Mutational trials of a nanobody against a GyrI-like protein

The target was the GyrI-like small molecule binding domain-containing protein from Weissella.

Target sequence: MKFDIKKTAEFKATRTPKIIERPRRRVLCIDGFGDPNNDHFEEYVKAMYACAYGIKMGYKKMQADSIEGDKRDFVVPPLQGYWSISEAAQKAGTWTKDDFVFRLEIVIPDFVSSDYIQRKIDETVISKPDILRIKDVYVGDIEAVTSCHILHVGPYDTEPESFKVMNDYLIAQGYDRTSKNHREIYLGDVRKAKPENLKTILEVTVQEKMVTGS

Starting nanobody, numbered sequentially along the chain: QVQLVESGGGVVQTGDSLMLSCTVSGHTSGIFGAGWFRQTPRKQREFVAAIHWFDGLTIYGNSVKGRFTVSRDNAKNMVYLRMNSLKPEDTAVYFCAVTKKVFLLKGREEDFAYWGQGTQVTVSS

Computed backbone of the complex, before any changes:
Amino acid sequence: MKFDIKKTAEFKATRTPKIIERPRRRVLCIDGFGDPNNDHFEEYVKAMYACAYGIKMGYKKMQADSIEGDKRDFVVPPLQGYWSISEAAQKAGTWTKDDFVFRLEIVIPDFVSSDYIQRKIDETVISKPDILRIKDVYVGDIEAVTSCHILHVGPYDTEPESFKVMNDYLIAQGYDRTSKNHREIYLGDVRKAKPENLKTILEVTVQEKMVTGS
Amino acid sequence: QVQLVESGGGVVQTGDSLMLSCTVSGHTSGIFGAGWFRQTPRKQREFVAAIHWFDGLTIYGNSVKGRFTVSRDNAKNMVYLRMNSLKPEDTAVYFCAVTKKVFLLKGREEDFAYWGQGTQVTVSS
Repeated sequence: MKFDIKKTAEFKATRTPKIIERPRRRVLCIDGFGDPNNDHFEEYVKAMYACAYGIKMGYKKMQADSIEGDKRDFVVPPLQGYWSISEAAQKAGTWTKDDFVFRLEIVIPDFVSSDYIQRKIDETVISKPDILRIKDVYVGDIEAVTSCHILHVGPYDTEPESFKVMNDYLIAQGYDRTSKNHREIYLGDVRKAKPENLKTILEVTVQEKMVTGS
Repeated sequence: QVQLVESGGGVVQTGDSLMLSCTVSGHTSGIFGAGWFRQTPRKQREFVAAIHWFDGLTIYGNSVKGRFTVSRDNAKNMVYLRMNSLKPEDTAVYFCAVTKKVFLLKGREEDFAYWGQGTQVTVSS
């Protein structure tokens, strides 16, 4: 059986905002900064996918060679990013895309151990020396949270329209965002899609307002 | 100004469990993460664990992975370190620290802005 995270609630966003319980997830990560439209951004993405497919293919081979019971496999999920702006820009009160900071993430199923993941990252550094950012890839676990998500269709620059819809929904439901940060899940092949056809899941973490009122 | 106070240290036996706590107080706006470091006499300070304040991303030092768990309670401004299967090598002063950086940057000591005074953990044979 093949685990496919796209079949879970967190990947089934629609244009109508929804509060969901996002479970704990193991994530392959890389930290970066700057304007994602600059050419250097692709080096982060290349490193992430080099590791993710190395992990996937090596895990599949290891399971095929095993005489143990259940054999498990998984689909490499869509890339996601956790976005903020630099501390300096937050303090200054103004920013441009050069002030963006991000953590790119690829979810790896919980049945794939962190020790195995680290070994595959180390092997990938050796086997793909021309991808310099592989040495910056790491594994961590993000905790279960209450979140709100919405499907955004269109160019990234129109995302404020979807955030406004989500914010109005949260107010009506009695929730606050717990952070100005947000997560994006990139559906489809963003390199080939026309801007008007881009599909991005926008997710923010939320908490119910205190019952005692303001 | 941010104040950090560790508690829960003490003397335990090999194989025991112990939980450390850290109370974070003062001007806590702009804190994005917390971590634990430890130091033995004559050694460099060692990264133990860190947790991102808002999405709960955790990372661990290799020597404690699988045995220690970092957690936090944002409502109480508390950070915790549960230490299981303790070994004599875990004997150290444990420091809580917080960062104003948006990401943890793999637990680098220089990324942490405020530090507690430390609490001693001693693990006997």

All structures and changes in binding described here were computed, and none was checked by experiment.

1. D55G/V102L was predicted to impair binding relative to the starting design. In the binder's CDR2, D55 had formed salt bridges with target R103 and R183 and rested against target Y82, while V102 in CDR3 had contacted target V101. The variant could not be placed reliably on the target. Glycine removed the carboxylate that paired with the arginines, a plausible cost, although the bulkier leucine may also have contributed.

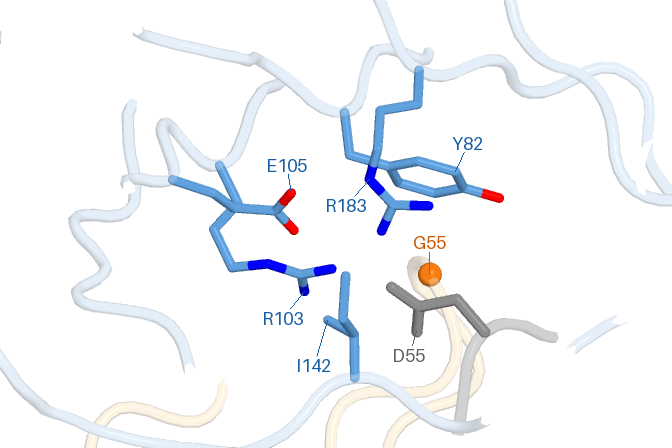
D55G is shown near target Y82, R103, E105 and R183, with the old side chain gray, the new one orange and target residues blue, as in all close-ups. The close-ups each come from a single predicted structure, whose polar contacts are dashed; the text counts only contacts that most of the models share.

2. L57I/F103W strongly underperformed the starting design in silico. Binder L57, in CDR2, had lain against target strand residues R103, G140 and I142. Binder F103, in CDR3, had nestled among target Y82, V101, F102 and R103. No dependable binding geometry emerged for the variant. Both mutations preserved hydrophobicity, which suggested that shape mattered: isoleucine branches closer to the backbone than leucine, and tryptophan needs more room than phenylalanine.

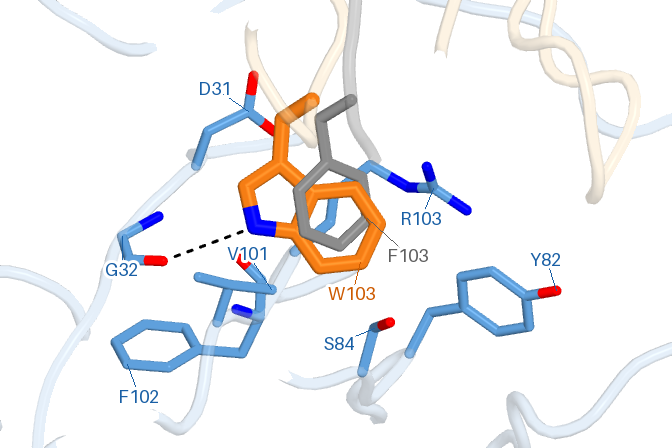
F103W is shown with target D31, Y82, S84, V101, F102 and R103.

3. L57E made a much poorer predicted binder than the starting design. The leucine's contacts with target R103, G140 and I142 gave way to an uncertain complex. Although glutamate might in principle have paired with that arginine, the site appeared to need leucine's nonpolar shape, and partly burying a charge there would probably have been costly.

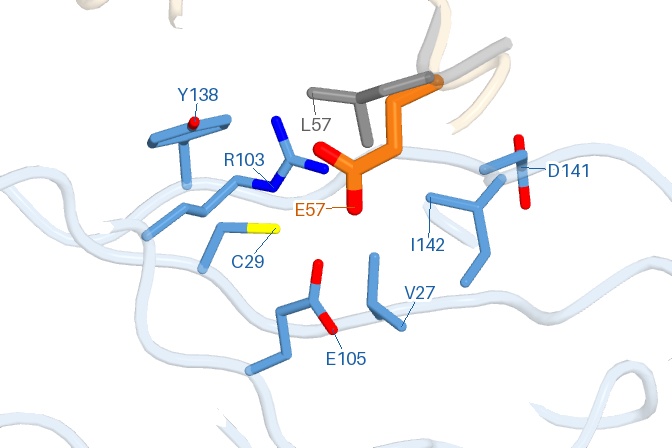
L57E is shown with the variant laid onto the earlier design's pose, near target V27, C29, R103, E105, Y138 and I142.

4. F32Y was predicted to improve binding greatly over the starting design. The binder's F32, in CDR1, had only grazed Q90 on a target helix, whereas tyrosine formed a hydrogen bond with it. The added hydroxyl probably supplied a partner for the glutamine amide while preserving the aromatic ring. This variant became the working design.

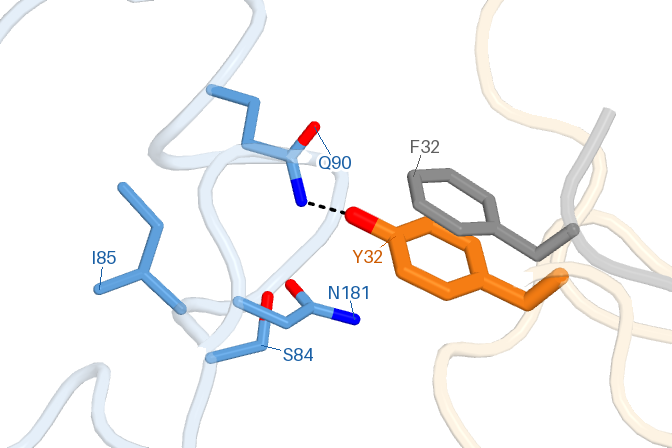
F32Y is shown with target S84, I85, Q90 and N181.

5. With L105R, predicted binding fell far below that of the working design. Binder L105, in CDR3, had rested against target D31. An arginine beside an aspartate might have offered a salt bridge, but the variant had no well-defined placement on the target. The long, charged side chain may have been unable to reproduce the leucine's compact fit.

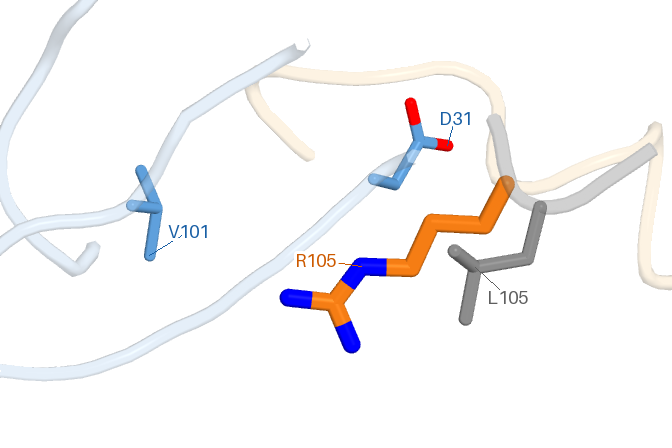
L105R is shown with target D31 and V101.

6. I51L/T58K underperformed the working design by a wide margin in silico. Both sites were in CDR2, and binder residue 51 had no stable target contact before or after. Binder T58 had paired backbone to backbone with target D141 and made a further hydrogen bond to that residue's backbone. Lysine kept only the backbone pairing and formed a salt bridge with target E143, while binder framework residue R72 lost its own bridge to E143. Binder K65 gained contact with target S114, and binder L105 gained a backbone hydrogen bond to target D31. The lysine may merely have displaced an existing charge pair, though I51L could also have disturbed the loop.

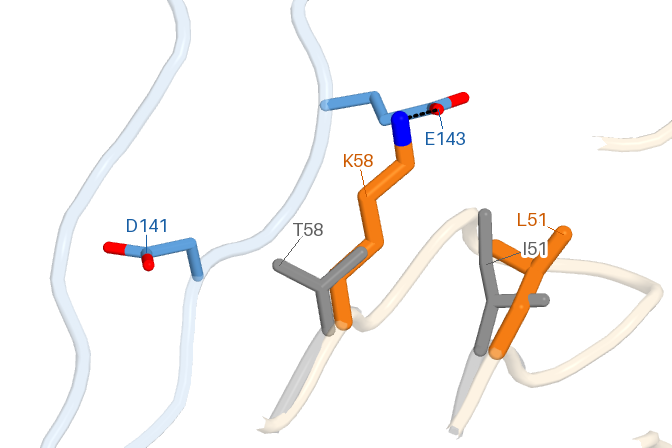
I51L/T58K is shown with target D141 and E143.

7. I51W was predicted to impair binding severely relative to the working design. Binder I51 had made no persistent contact with the target, yet the tryptophan variant could not be positioned with confidence. Lost contacts at this residue therefore did not explain the result. One possibility was that isoleucine supported the shape of CDR2 from within the nanobody, in a way that a replacement did not.

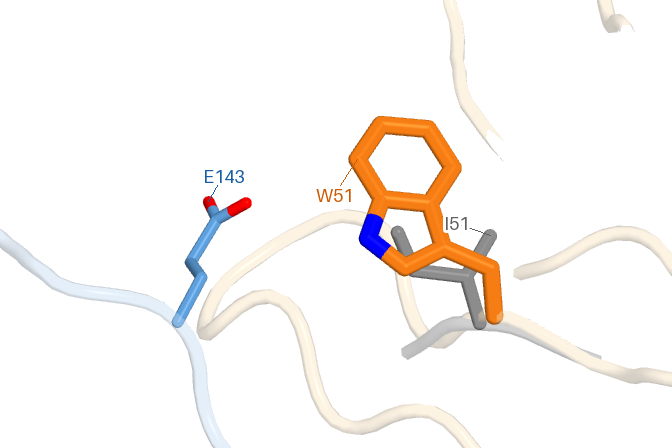
I51W is shown with target E143.

8. L57H/T58V gave a far poorer predicted binder than the working design. Binder L57 had been lodged against target R103, Y138, G140, D141 and I142, with neighboring T58 hydrogen-bonded to the backbone of target D141. The modelled complex became unreliable. Histidine put a polar ring in place of the leucine, and valine removed the threonine hydroxyl, so either could have unsettled CDR2 along this target strand.

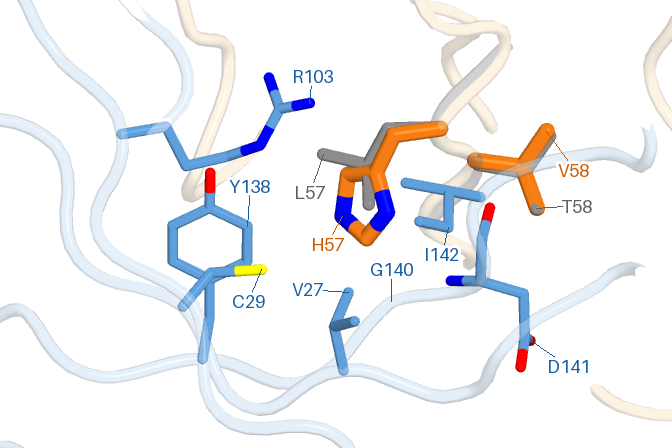
L57H/T58V is shown with the variant laid onto the earlier design's pose, near target R103, Y138, G140, D141 and I142.

9. In silico, D55E/G56R fell well short of the working design, underperforming it by a large margin. Binder D55 had bridged target R103 and R183, contacted target Y82 and paired with the backbone of target E143. Binder G56 had lightly brushed target D141, I142 and E143. The variant's position on the target was left unresolved. Glutamate retained the charge but extended it, possibly toward the nearby like charge of target E105, and arginine may have crowded a turn suited to glycine.

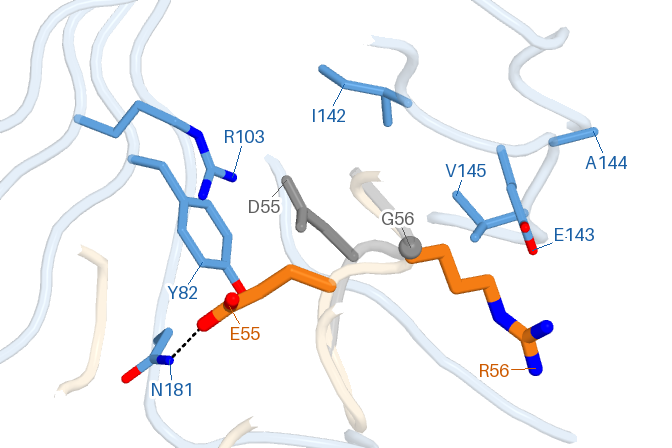
D55E/G56R is shown with target Y82, R103, I142, E143 and N181.

10. G30Y/V102Q outperformed the working design in silico. In CDR1, G30 had lacked a stable target contact, whereas Y30 leaned against target helix residues E87 and K91. In CDR3, Q102 kept the valine's contacts with target S86 and V101 and added hydrogen bonds to target S84 and the backbones of target I85 and E87. Its amide, able both to donate and to accept hydrogen bonds, seemed well suited to this polar stretch. Binder F103 also gained contact with target S84, while the bond from binder Y32 to target Q90 and the packing of binder L105 on target D31 were lost. The contributions of the two mutations could not be separated, and both were carried into the working design.

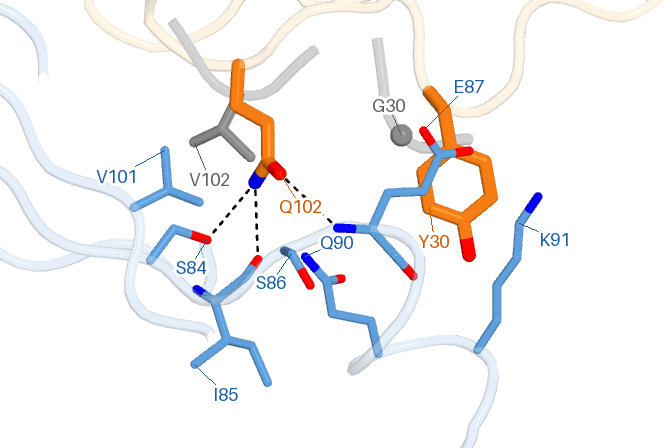
G30Y/V102Q is shown with target S84, I85, S86, E87, K91 and V101.

11. L57I/I59Q was a much poorer predicted binder than the working design. Binder L57 had covered target R103, Y138 and G140 through I142, and I59, also in CDR2, had lain against target Y138. No trustworthy complex was obtained. As in trial 2, isoleucine at position 57 came with another mutation, so its own effect remained uncertain. Glutamine may also have been a less suitable partner for the tyrosine ring.

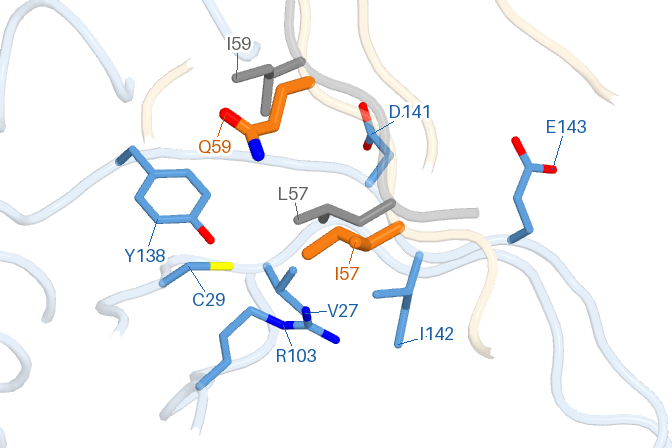
L57I/I59Q is shown with target R103, Y138, D141, I142 and E143.

12. Relative to the working design, D55A/I59V was predicted to impair binding sharply. Binder A55 still touched target Y82 and binder V59 still touched target Y138, but the salt bridges to target R103 and R183 were gone. Binder L57 also lost target I142, and binder R72 lost its bridge to target E143. Relief from the like charge of target E105 evidently did not compensate. Together with trials 1 and 9, this suggested a need for both the charge and the length of aspartate, although position 55 was never mutated alone.

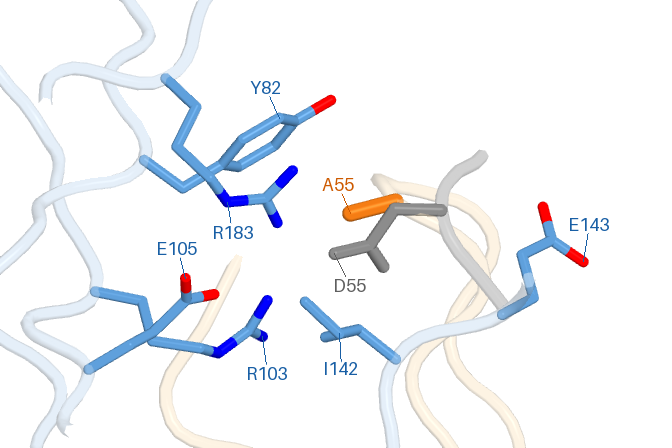
D55A is shown with target Y82, R103, E105, I142, E143 and R183.

13. L57G drastically underperformed the working design in silico. Glycine removed the binder side chain that had spanned target R103, Y138 and G140 through I142, and the variant had no convincing placement. Because this mutation introduced neither charge nor bulk, the result suggested that leucine's nonpolar packing was itself valuable, consistent with the other replacements at this position.

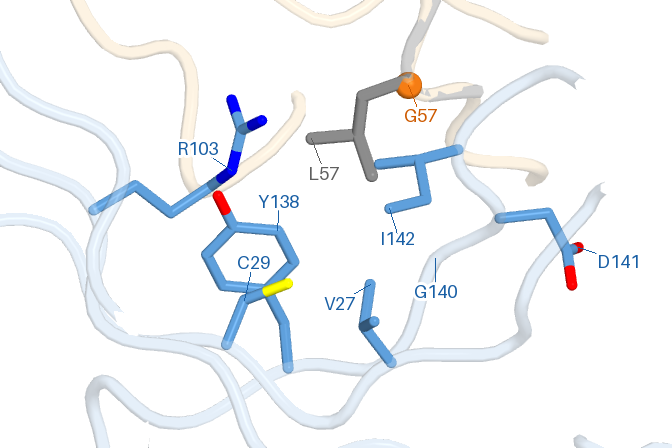
L57G is shown with the variant laid onto the earlier design's pose, near target R103, Y138, G140, D141 and I142.

14. Y32K produced a poorer predicted binder than the working design. Binder Y32 had by then only skimmed target E87 and Q90, and lysine made no lasting contact despite the nearby glutamate. Binder Y30 lost its contacts with target E87 and K91. Binder Q102 exchanged its hydrogen bond to target S84 for one to target N181, though it lay against the serine. The aromatic ring at position 32 may thus have helped to position neighboring binder residues.

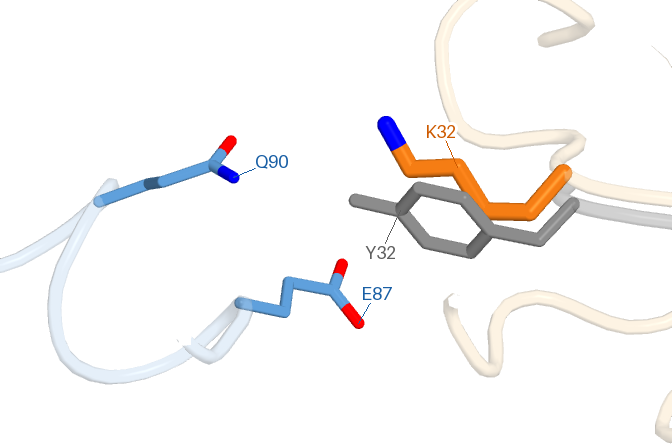
Y32K is shown with target E87 and Q90.

15. For G56D/L104V, the prediction was a large impairment of binding relative to the working design. Binder G56 had sat at the fringe of target D141 and E143, and L104, in CDR3, had contacted target D31. The variant could not be modelled on the target with any certainty. Aspartate may have crowded the turn, as arginine might have done in trial 9, and it brought a negative charge near two acidic residues. The shorter valine could also have weakened the CDR3 contact.

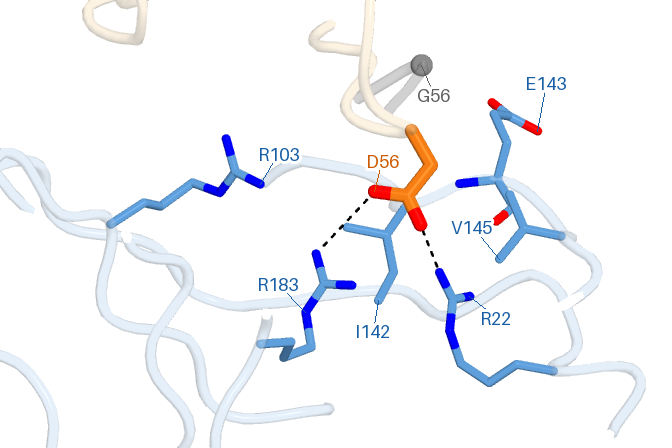
G56D is shown with target R22, R103, I142, E143, V145 and R183.

16. F54Y/F103Y underperformed the working design in silico. Binder residue 54, in CDR2, remained peripheral, brushing target Y82 and E143 and, as tyrosine, also S179. The larger change in contacts was at binder position 103, where phenylalanine had fitted among target Y82, S84, V101, F102 and R103, but tyrosine contacted only target V101 and D31. The hydroxyl may have kept the ring from seating fully, although an effect of F54Y could not be excluded.

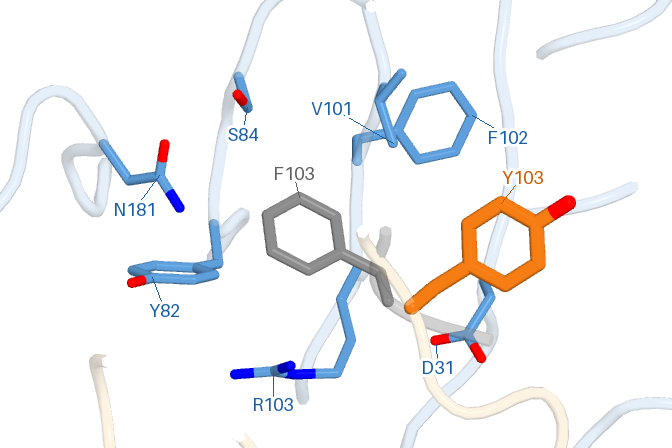
F103Y is shown with target D31, Y82, S84, V101, F102 and R103.

17. Y30S/F54I gave a much better predicted binder than the working design. Binder S30 formed a hydrogen bond with target E87, replacing the tyrosine's packing against target E87 and K91. A small hydroxyl donor plausibly suited the glutamate carboxylate. Binder I54 made only glancing contacts, with target Y82 and E143 as before and additionally with S179 and N181. These modest changes did not fully explain the size of the gain, and neither mutation was tested alone. Both were kept.

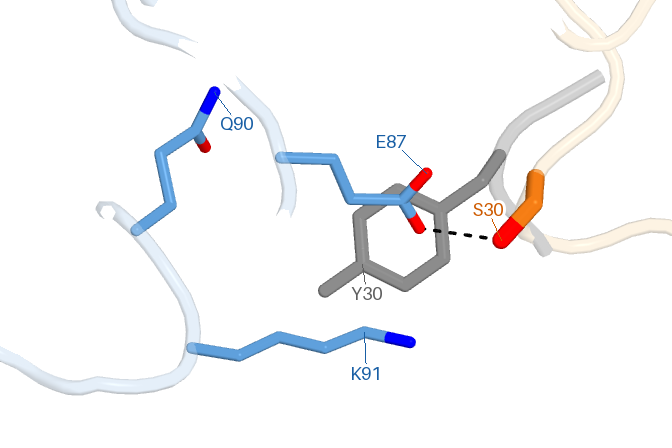
Y30S is shown with target E87, Q90 and K91.

The design from trial 17 was the best overall. It carried G30S/F32Y/F54I/V102Q relative to the start, had a confidently modelled interface and was a far better predicted binder.

Final sequence: QVQLVESGGGVVQTGDSLMLSCTVSGHTSSIYGAGWFRQTPRKQREFVAAIHWIDGLTIYGNSVKGRFTVSRDNAKNMVYLRMNSLKPEDTAVYFCAVTKKQFLLKGREEDFAYWGQGTQVTVSS

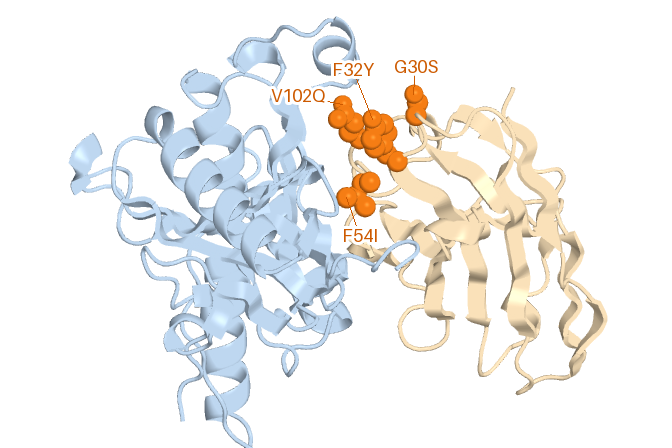
The whole final complex is shown with the target pale blue, the binder pale orange and the side chains that differ from the start as orange spheres.

The predictions favored a binder that kept its CDR2 and CDR3 anchors on the target's strands. In CDR2, this meant aspartate at 55 for target R103 and R183, glycine at 56, leucine at 57 for the surface around target Y138 and I142, threonine at 58 along the backbone of target D141, and isoleucine at 59 against target Y138. Framework R72 paired with target E143. In CDR3, phenylalanine at 103 fitted the site around target Y82 and V101, and leucine at 105 lay against target D31. Binder K106, which was never varied, bonded to the backbone of target K135 and contacted target D136 and Y138.

Around target S84 through Q90, the predictions favored neutral hydrogen-bonding side chains: serine at binder position 30, glutamine at 102 and tyrosine at 32, although the tyrosine's bond to Q90 did not persist. The better designs also had isoleucine at 54, whose role remained unclear. The predictions disfavored replacing L57, placing a positive charge at 32 or 105, and putting tryptophan at 51. On the weaker evidence of paired mutations, they also disfavored altering D55, G56, T58 or I59 and enlarging F103.